# Mutating a minibinder against a histone acetyltransferase

The target is a histone acetyltransferase from Sordariomycetes: MGLIKEENGKRKASDEPSSPTASKRVKHSEENEPADPKAAMKPIPFPEKPAVIEERTGEIEFRVVNNDNDRESLIILTGLKCIFQKQLPKMPKDYIARLVYDRTHLSIAIVKKPLEVVGGITYRPFKGRQFAEIVFCAISSDQQVKGYGAHLMSHLKDYVKATSDVMHFLTYADNYAIGYFKKQGFTKEITLPKSIWMGYIKDYEGGTIMQCSMLPRVRYLEMGLARSASTAQAVEERRHSNRPFDH

The starting minibinder: MKMKYSKEEYLEYIRAMAEKQGIDVDEVFQFLKEEAIQYGDEDKVIVKFYQMSQSGQLKRVFQ

Folding the sequences together gives this model.
Amino acid sequence: MGLIKEENGKRKASDEPSSPTASKRVKHSEENEPADPKAAMKPIPFPEKPAVIEERTGEIEFRVVNNDNDRESLIILTGLKCIFQKQLPKMPKDYIARLVYDRTHLSIAIVKKPLEVVGGITYRPFKGRQFAEIVFCAISSDQQVKGYGAHLMSHLKDYVKATSDVMHFLTYADNYAIGYFKKQGFTKEITLPKSIWMGYIKDYEGGTIMQCSMLPRVRYLEMGLARSASTAQAVEERRHSNRPFDH
Amino acid sequence: MKMKYSKEEYLEYIRAMAEKQGIDVDEVFQFLKEEAIQYGDEDKVIVKFYQMSQSGQLKRVFQ
């Protein structure tokens, strides 16, 4: 049910560039030639991932939508549905569509102007149970190297913590998705009591159930953007534009 | 990346700064562990948290 979709077909591990590829070091650490040792001793900030830069410049934005009869919401949901259907060719297309358009589900999408969807997560919150089920997660294959997957998850974490009582995610991950979810703070140890989630999420054979329990005081987006004062200011402006959830 | 200090020395500094700033030390180290898994480079993440504790960025992350 919570299958991650990285549709390039032959990757053994997640292609989400949230891991070591985001760790392109500042220049002095990549230089092979002898650098001035005294000059190289000062700490250098981690380089920002393309996803963070593109959000700051307005090239992409993160939109939370549901099937609320709004035209833009439906365009975004349709774009997500198409990405999930393309990346999950063995899953029935009608099944994917039903979940994406179901009114109990929400989606967070990565949107390029004017309304081009390049990835997203469809999830189902369970009010009063403090958890949400991640149902689908995918990034368009031509965007996978930009750090969108990790940044998308940080946005989702901060959003649900700010707008709901959700503190936990549950998902069934296929073999390709386990690596991605581990890097996002998910583990195979399920600490939520079964009475909270059993019967509410699918118990699908072949998948591995995984849980993420978010840290109460962490602002996940601040970690990726804590580079400079100007970067920190842009992140704060972006966070204020992520409106509180109305429903 | 080469660490200037021992891993323990970095972690002790991070702990001391978190305590001084009123930040939950257990959350800091749990998040450090999660970030180390995400980046696949524990030493780099430890240095990043050390730099954040020096600059005041640690307090922004742990609001």
């Amino acid at each position: 049910m919570g299958l991650i979709k990285e549709e390039n077909g032959k990757r053994k591990a997640s292609d989400e560039p949230s891991s070591p590829t985001a760790s392109k070091r500042v220049k002095h650490s990549e230089e092979n030639e002898p650098a001035d040792p005294k000059a190289a001793m000062k700490p250098i900030p981690f380089p920002e991932k393309p996803a963070v830069i593109e959000e700051r410049t307005g090239e992409i934005e993160f939109r939370v939508v549901n099937n609320d009869n709004d035209r833009e919401s439906l365009i975004i949901l349709t774009g997500l549905k198409c990405i999930f259907q393309k990346q999950l060719p063995k899953m029935p297309k009608d099944y994917i569509a039903r979940l994406v358009y179901d009114r109990t589900h929400l989606s967070i999408a990565i949107v390029k102007k004017p309304l081009e969807v390049v990835g997203g997560i469809t999830y189902r919150p369970f009010k009063g149970r403090q958890f949400a089920e991640i149902v689908f997660c995918a990034i368009s294959s031509d965007q996978q190297v930009k750090g969108y997957g990790a940044h998308l998850m940080s946005h989702l974490k901060d959003y649900v913590k700010a707008t709901s009582d959700v503190m936990h995610f549950l998902t069934y991950a296929d073999n390709y998705a386990i690596g991605y979810f581990k890097k996002q703070g998910f583990t195979k140890e399920i600490t939520l009591p079964k009475s909270i989630w059993m019967g509410y999420i699918k118990d699908y054979e072949g998948g591995t159930i995984m849980q993420c329990s978010m840290l109460p005081r962490v602002r996940y987006l601040e970690m990726g953007l804590a580079r400079s004062a100007s970067t920190a200011q842009a992140v704060e402006e972006r966070r204020h534009s992520n409106r509180p959830f109305d429903h | 990346m080469k660490m200037k200090y021992s891993k323990e020395e970095y972690l002790e500094y991070i702990r001391a700064m978190a305590e001084k700033q009123g930040i939950d030390v257990d959350e800091v180290f749990q998040f450090l562990k999660e970030e180390a898994i995400q980046y696949g480079d524990e030493d780099k993440v430890i240095v990043k948290f050390y730099q954040m504790s020096q600059s005041g960025q640690l307090k922004r992350v742990f609001q």

All structures and binding effects here come from computation, not from measurement.

## 1. K4R and E34K

Binder K4 has no steady target contact, and E34 only grazes target L215. What do K4R and E34K do?

The variant is predicted to bind far worse, with no reliable placement on the target. The charge reversal at 34 may be responsible, but neither mutation is tested alone.

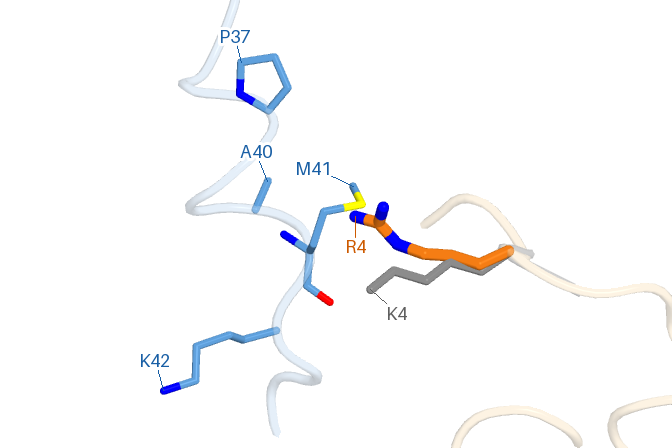
K4R near target P37, A40, M41 and K42, with the old side chain gray, the new one orange and target residues blue. The close-ups each come from a single predicted structure, whose polar contacts are dashed; a bond that most other predictions lack is treated as absent in the text.

## 2. F31W and K44L

Binder F31, on helix 2, nestles among target L215, V218, Y220 and M223, while K44, on helix 3, meets target F46. How do F31W and K44L fare?

Predicted binding is worse, and the binder's position is uncertain. Tryptophan may be too bulky for this hydrophobic patch, though K44L could also contribute.

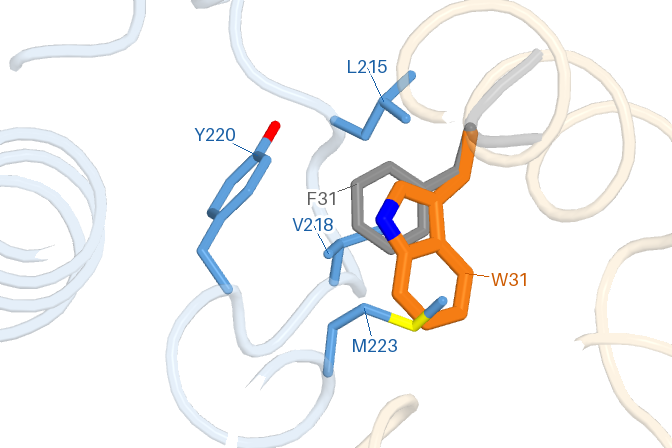
F31W beside target L215, V218, Y220 and M223.

## 3. K48W and F62L

Binder K48 touches target F46 and M223, close to positively charged R227, and binder F62 rests on target V218. What follows from K48W and F62L?

This pair is expected to bind worse, and no dependable complex emerges. Any relief of charge repulsion may be outweighed by tryptophan's bulk or leucine's smaller surface.

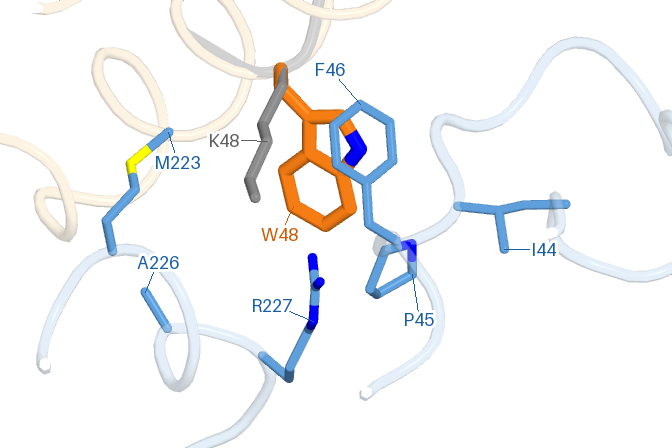
K48W near target F46, M223 and R227.

## 4. K4L and Y13L

Neither K4, in a binder loop, nor Y13, on helix 1, steadily touches the target. Do K4L and Y13L matter?

The variant is predicted to bind far better and replaces the start as the running best. Neither leucine makes a steady contact, but the binder shifts and its Q57 hydrogen-bonds to the backbone of target E222. The contacts do not readily explain so large a gain.

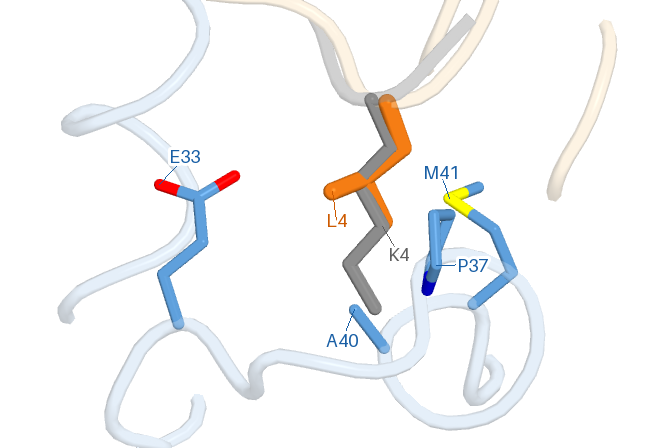
K4L near target E33, P37, A40 and M41.

## 5. E35Q and Q38E

On helix 2, binder E35 lies against target M223, and Q38 against target K183. What happens when E35Q and Q38E move the negative charge along the helix?

Modelled binding is better, and both mutations are carried forward. In a shifted pose, Q35 still touches target M223, E38 forms a salt bridge with target K49, and binder M1 reaches target I44. A neutral amide plausibly suits the methionine better than a carboxylate does.

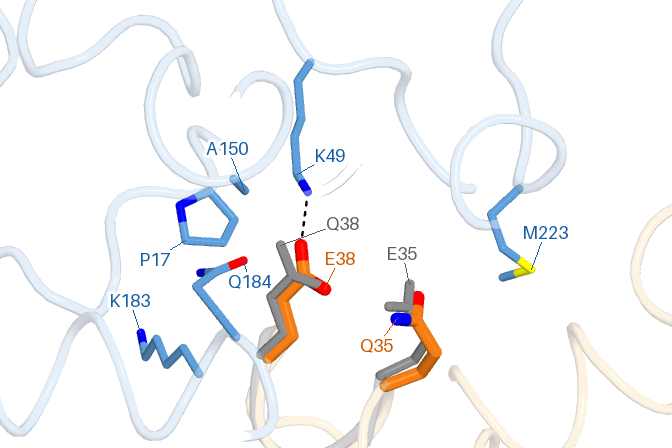
Q38E and E35Q with target K49, K183 and M223.

## 6. F31L and E38Q

Binder F31 sits in its hydrophobic patch, and E38 pairs with target K49. What comes of F31L and E38Q?

Predicted binding is about the same, so the running best stays. L31 keeps the patch except for target Y220, and Q38 returns to target K183. Elsewhere, binder M1 and Q63 lose contacts while V61 gains one with target M223. Neither the ring nor the salt bridge appears essential.

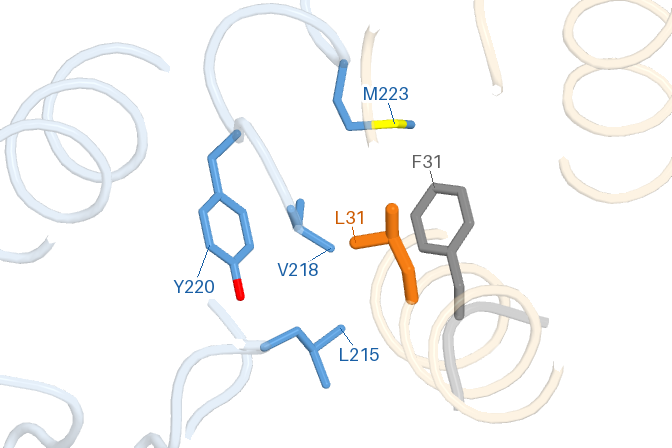
F31L among target L215, V218, Y220 and M223.

## 7. E27P and F62Y

Binder E27 leans on target L215 and R217, hydrogen-bonding to the latter's backbone, and F62 touches target V218. How does the interface take E27P and F62Y?

Binding is computed to be far worse, without a trustworthy pose. Proline cannot make glutamate's hydrogen bond and may distort helix 2, though the added hydroxyl at 62 could also cost something.

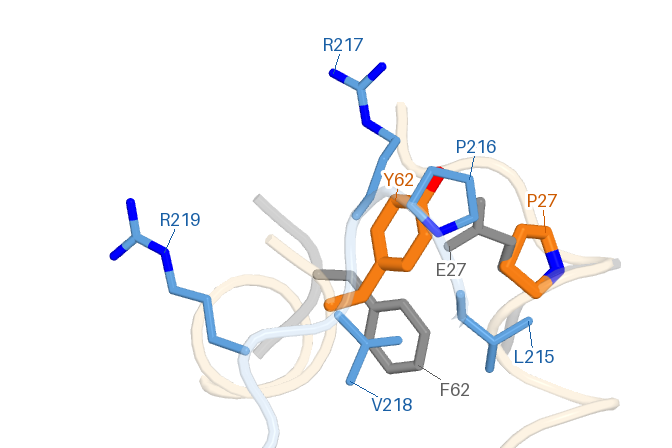
E27P and F62Y along target L215 to R219.

## 8. E38Q and Y50F

Binder E38 bridges to target K49, while Y50 just brushes target M41. What do E38Q and Y50F change?

The variant is predicted to bind about as well and is not kept. Q38 again meets target K183, and F50 has no steady contact. Once more the salt bridge looks dispensable.

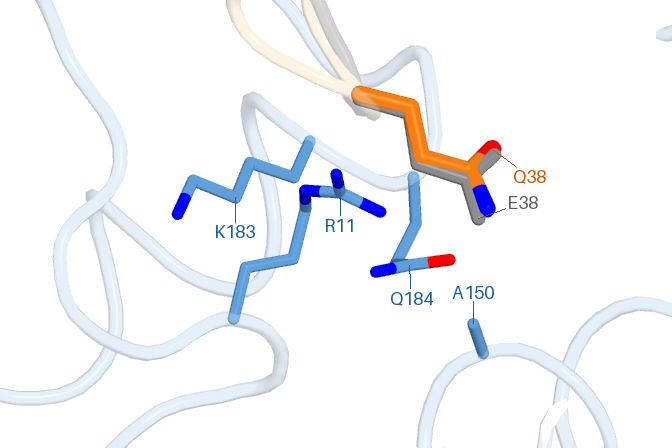
E38Q near target R11, A150, K183 and Q184.

## 9. L4M and E27Y

Binder L4 has no steady partner, whereas E27 bonds to the backbone of target R217. Where do L4M and E27Y lead?

They lead to far worse predicted binding. M4 makes no steady contact, and Y27 lies against target P216 and R217, without the hydrogen bond or the L215 contact. Those losses are the likelier cause, although L4M is not ruled out.

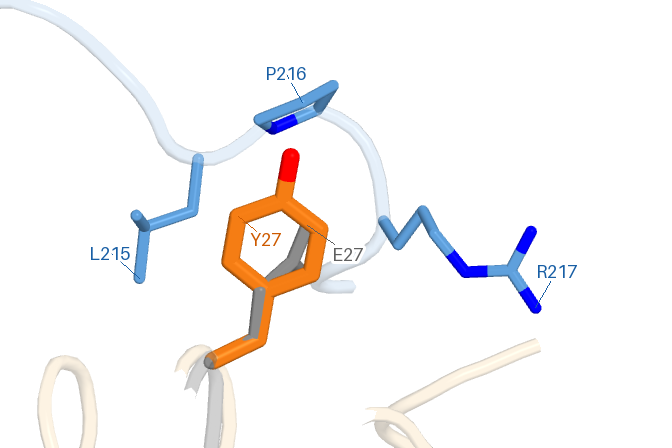
E27Y beside target L215, P216 and R217.

## 10. K44Y and K48Y

Binder K44 and K48, a turn apart on helix 3, both touch target F46. What should we expect from K44Y and K48Y?

The pair is predicted to bind better and joins the running best. Both rings contact target I44 and F46, and Y48 also reaches target M223 and L225. Y44 hydrogen-bonds to the target backbone at P45, and Y48 at G224. Binder R60 now touches target E222, while Q57 loses its bond there. Tyrosine probably suits this surface because it serves both hydrophobic side chains and exposed backbone.

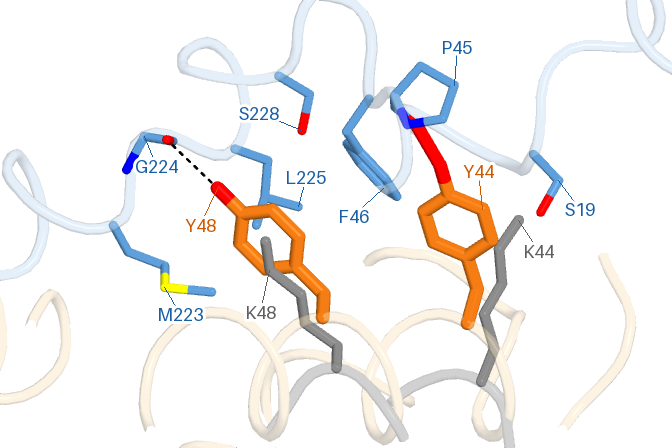
K44Y and K48Y with target P45, F46, M223, G224 and L225.

## 11. I37S and Q57I

Binder I37 skims target K182 and K183, and Q57 now lacks a steady contact. Do I37S and Q57I make a difference?

Expected binding is far worse. S37 skims the same lysines, I57 finds no steady partner, and binder Q51 gains a hydrogen bond to the backbone of target K42. These contacts leave the loss unexplained.

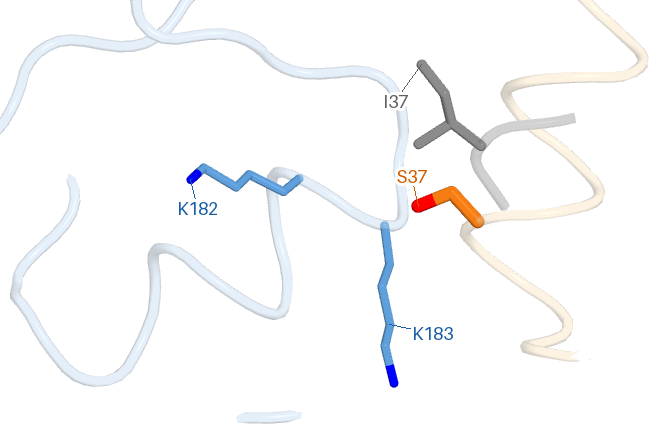
I37S beside target K182 and K183.

## 12. Y39H and Q63F

Binder Y39 touches target F46, while terminal Q63 touches target R219 and pairs backbones with R217. What results from Y39H and Q63F?

Predicted binding hardly changes, and the running best stands. H39 keeps its contact. F63 keeps the pairing, adds a hydrogen bond from its backbone to target R217 and spreads over R217, V218 and R219. Position 63 may tolerate change because it bonds through its main chain.

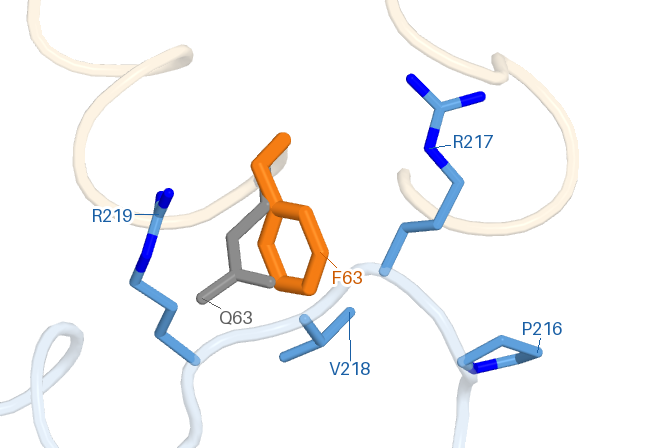
Q63F along target P216 to R219.

## 13. D41N and F49W

Binder D41, in a loop, has no steady contact, and F49 presses on target M223. How do D41N and F49W play out?

The variant is predicted to bind far worse. N41 hydrogen-bonds to target T21, and W49 still meets target M223. However, binder Q35 and Y48 lose that methionine, and F31 loses target Y220, suggesting that the larger ring displaces its neighbours.

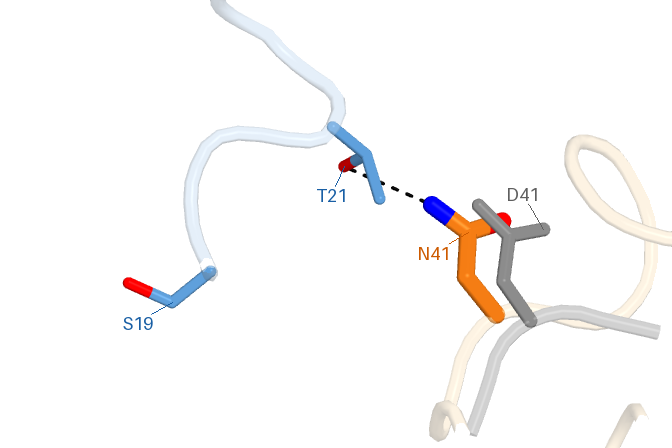
D41N near target S19 and T21.

## 14. D41E and F49Q

Take binder D41 again, with no steady partner, and F49, against target M223. What about D41E and F49Q?

Modelled binding is again far worse, this time with no credible pose. Polar glutamine may cover the methionine poorly. Position 49 seems sensitive to both size and polarity, although both variants also alter D41.

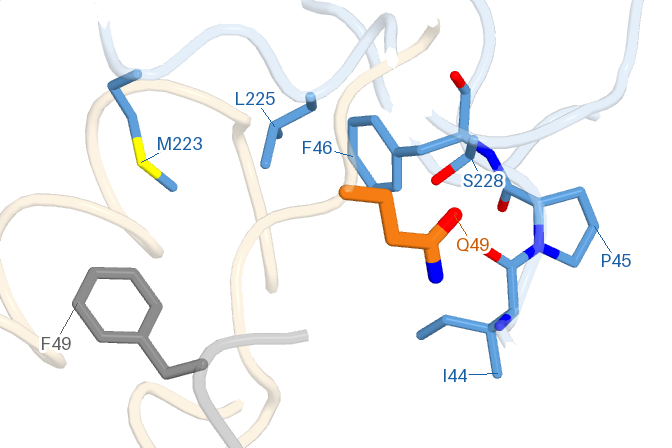
F49Q near target F46, M223 and L225.

## 15. Y48Q and R60Y

Binder Y48 spans target I44, F46, M223 and L225 and bonds to G224. Binder R60, though near target R227, makes a salt bridge and a hydrogen bond with E222. What do Y48Q and R60Y bring?

They are predicted to make binding far worse, leaving the binder's placement unresolved. Losing the ring's broad packing, the charge pair, or both is the likely reason.

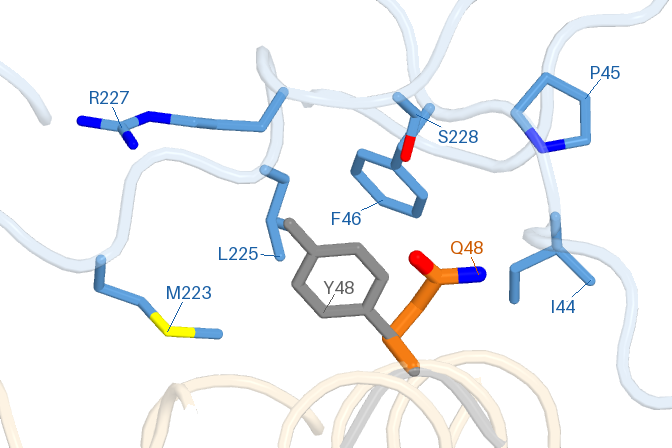
Y48Q among target I44, F46, M223 and L225.

## 16. L4F and Y50T

In the running best, binder L4 now touches target A40, and Y50 rests on target M41. How do L4F and Y50T compare?

This variant is expected to bind worse, even though F4 reaches target P34, A39 and A40, and T50 retains target M41. Threonine may cover less surface or weaken helix 3, but the contacts do not settle it.

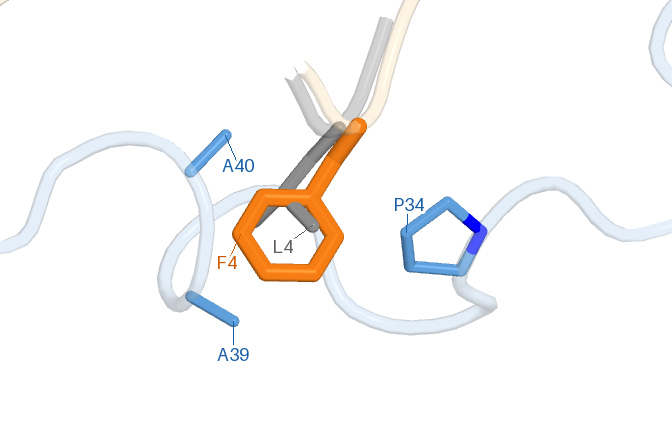
L4F beside target P34, A39 and A40.

## 17. E27L and F62Q

Binder E27 now holds target R217 by a salt bridge as well as a hydrogen bond, and F62 still covers target V218. What is the effect of E27L and F62Q?

Predicted binding is far worse, and no reliable arrangement is found. Leucine cannot make those polar bonds, and glutamine is a poor match for valine, so either could be responsible.

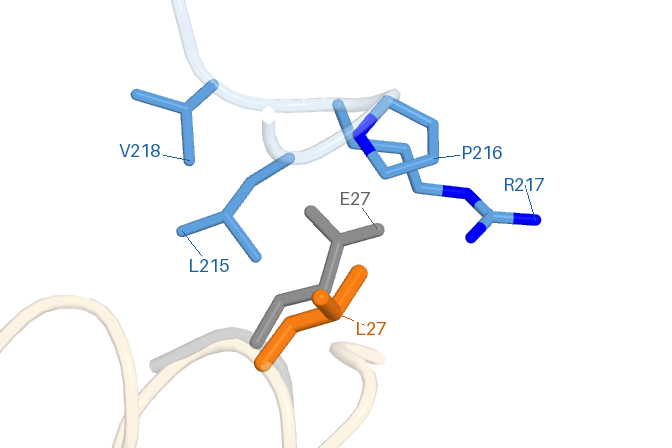
E27L near target L215 to V218.

## What this target wants

The overall best carries K4L, Y13L, E35Q, Q38E, K44Y and K48Y. It has a confidently modelled interface and is predicted to bind far better than the start.

Its sequence: MKMLYSKEEYLELIRAMAEKQGIDVDEVFQFLKEQAIEYGDEDYVIVYFYQMSQSGQLKRVFQ

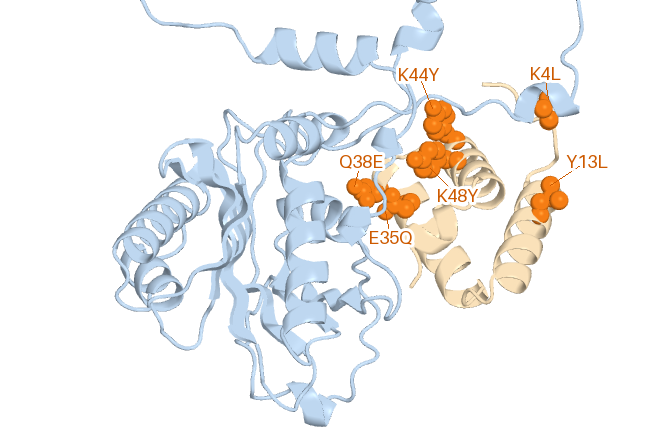
The final complex, with the target pale blue, the binder pale orange and side chains that differ from the start as orange spheres.

The predictions favor a largely hydrophobic face over target L215, V218 and M223: phenylalanine or leucine at binder position 31, phenylalanine at 49 and 62, and M52 and neutral Q35 alongside. Tyrosines at 44 and 48 extend that face onto target I44 and F46 and bond to the target backbone.

Around it, they favor keeping binder E27 against target R217, binder R60 against target E222, and the backbone pairing of binder 61 and 63 with target R219 and R217. Leucines at binder 4 and 13 help as a pair for unclear reasons, while 38, 39 and 63 tolerate the substitutions tried.

The predictions disfavor replacing binder E27 or F62, tryptophan at 31, 48 or 49, and glutamine at 48 or 49. Each warning rests on paired mutations, and even positions with little target contact can accompany large predicted losses.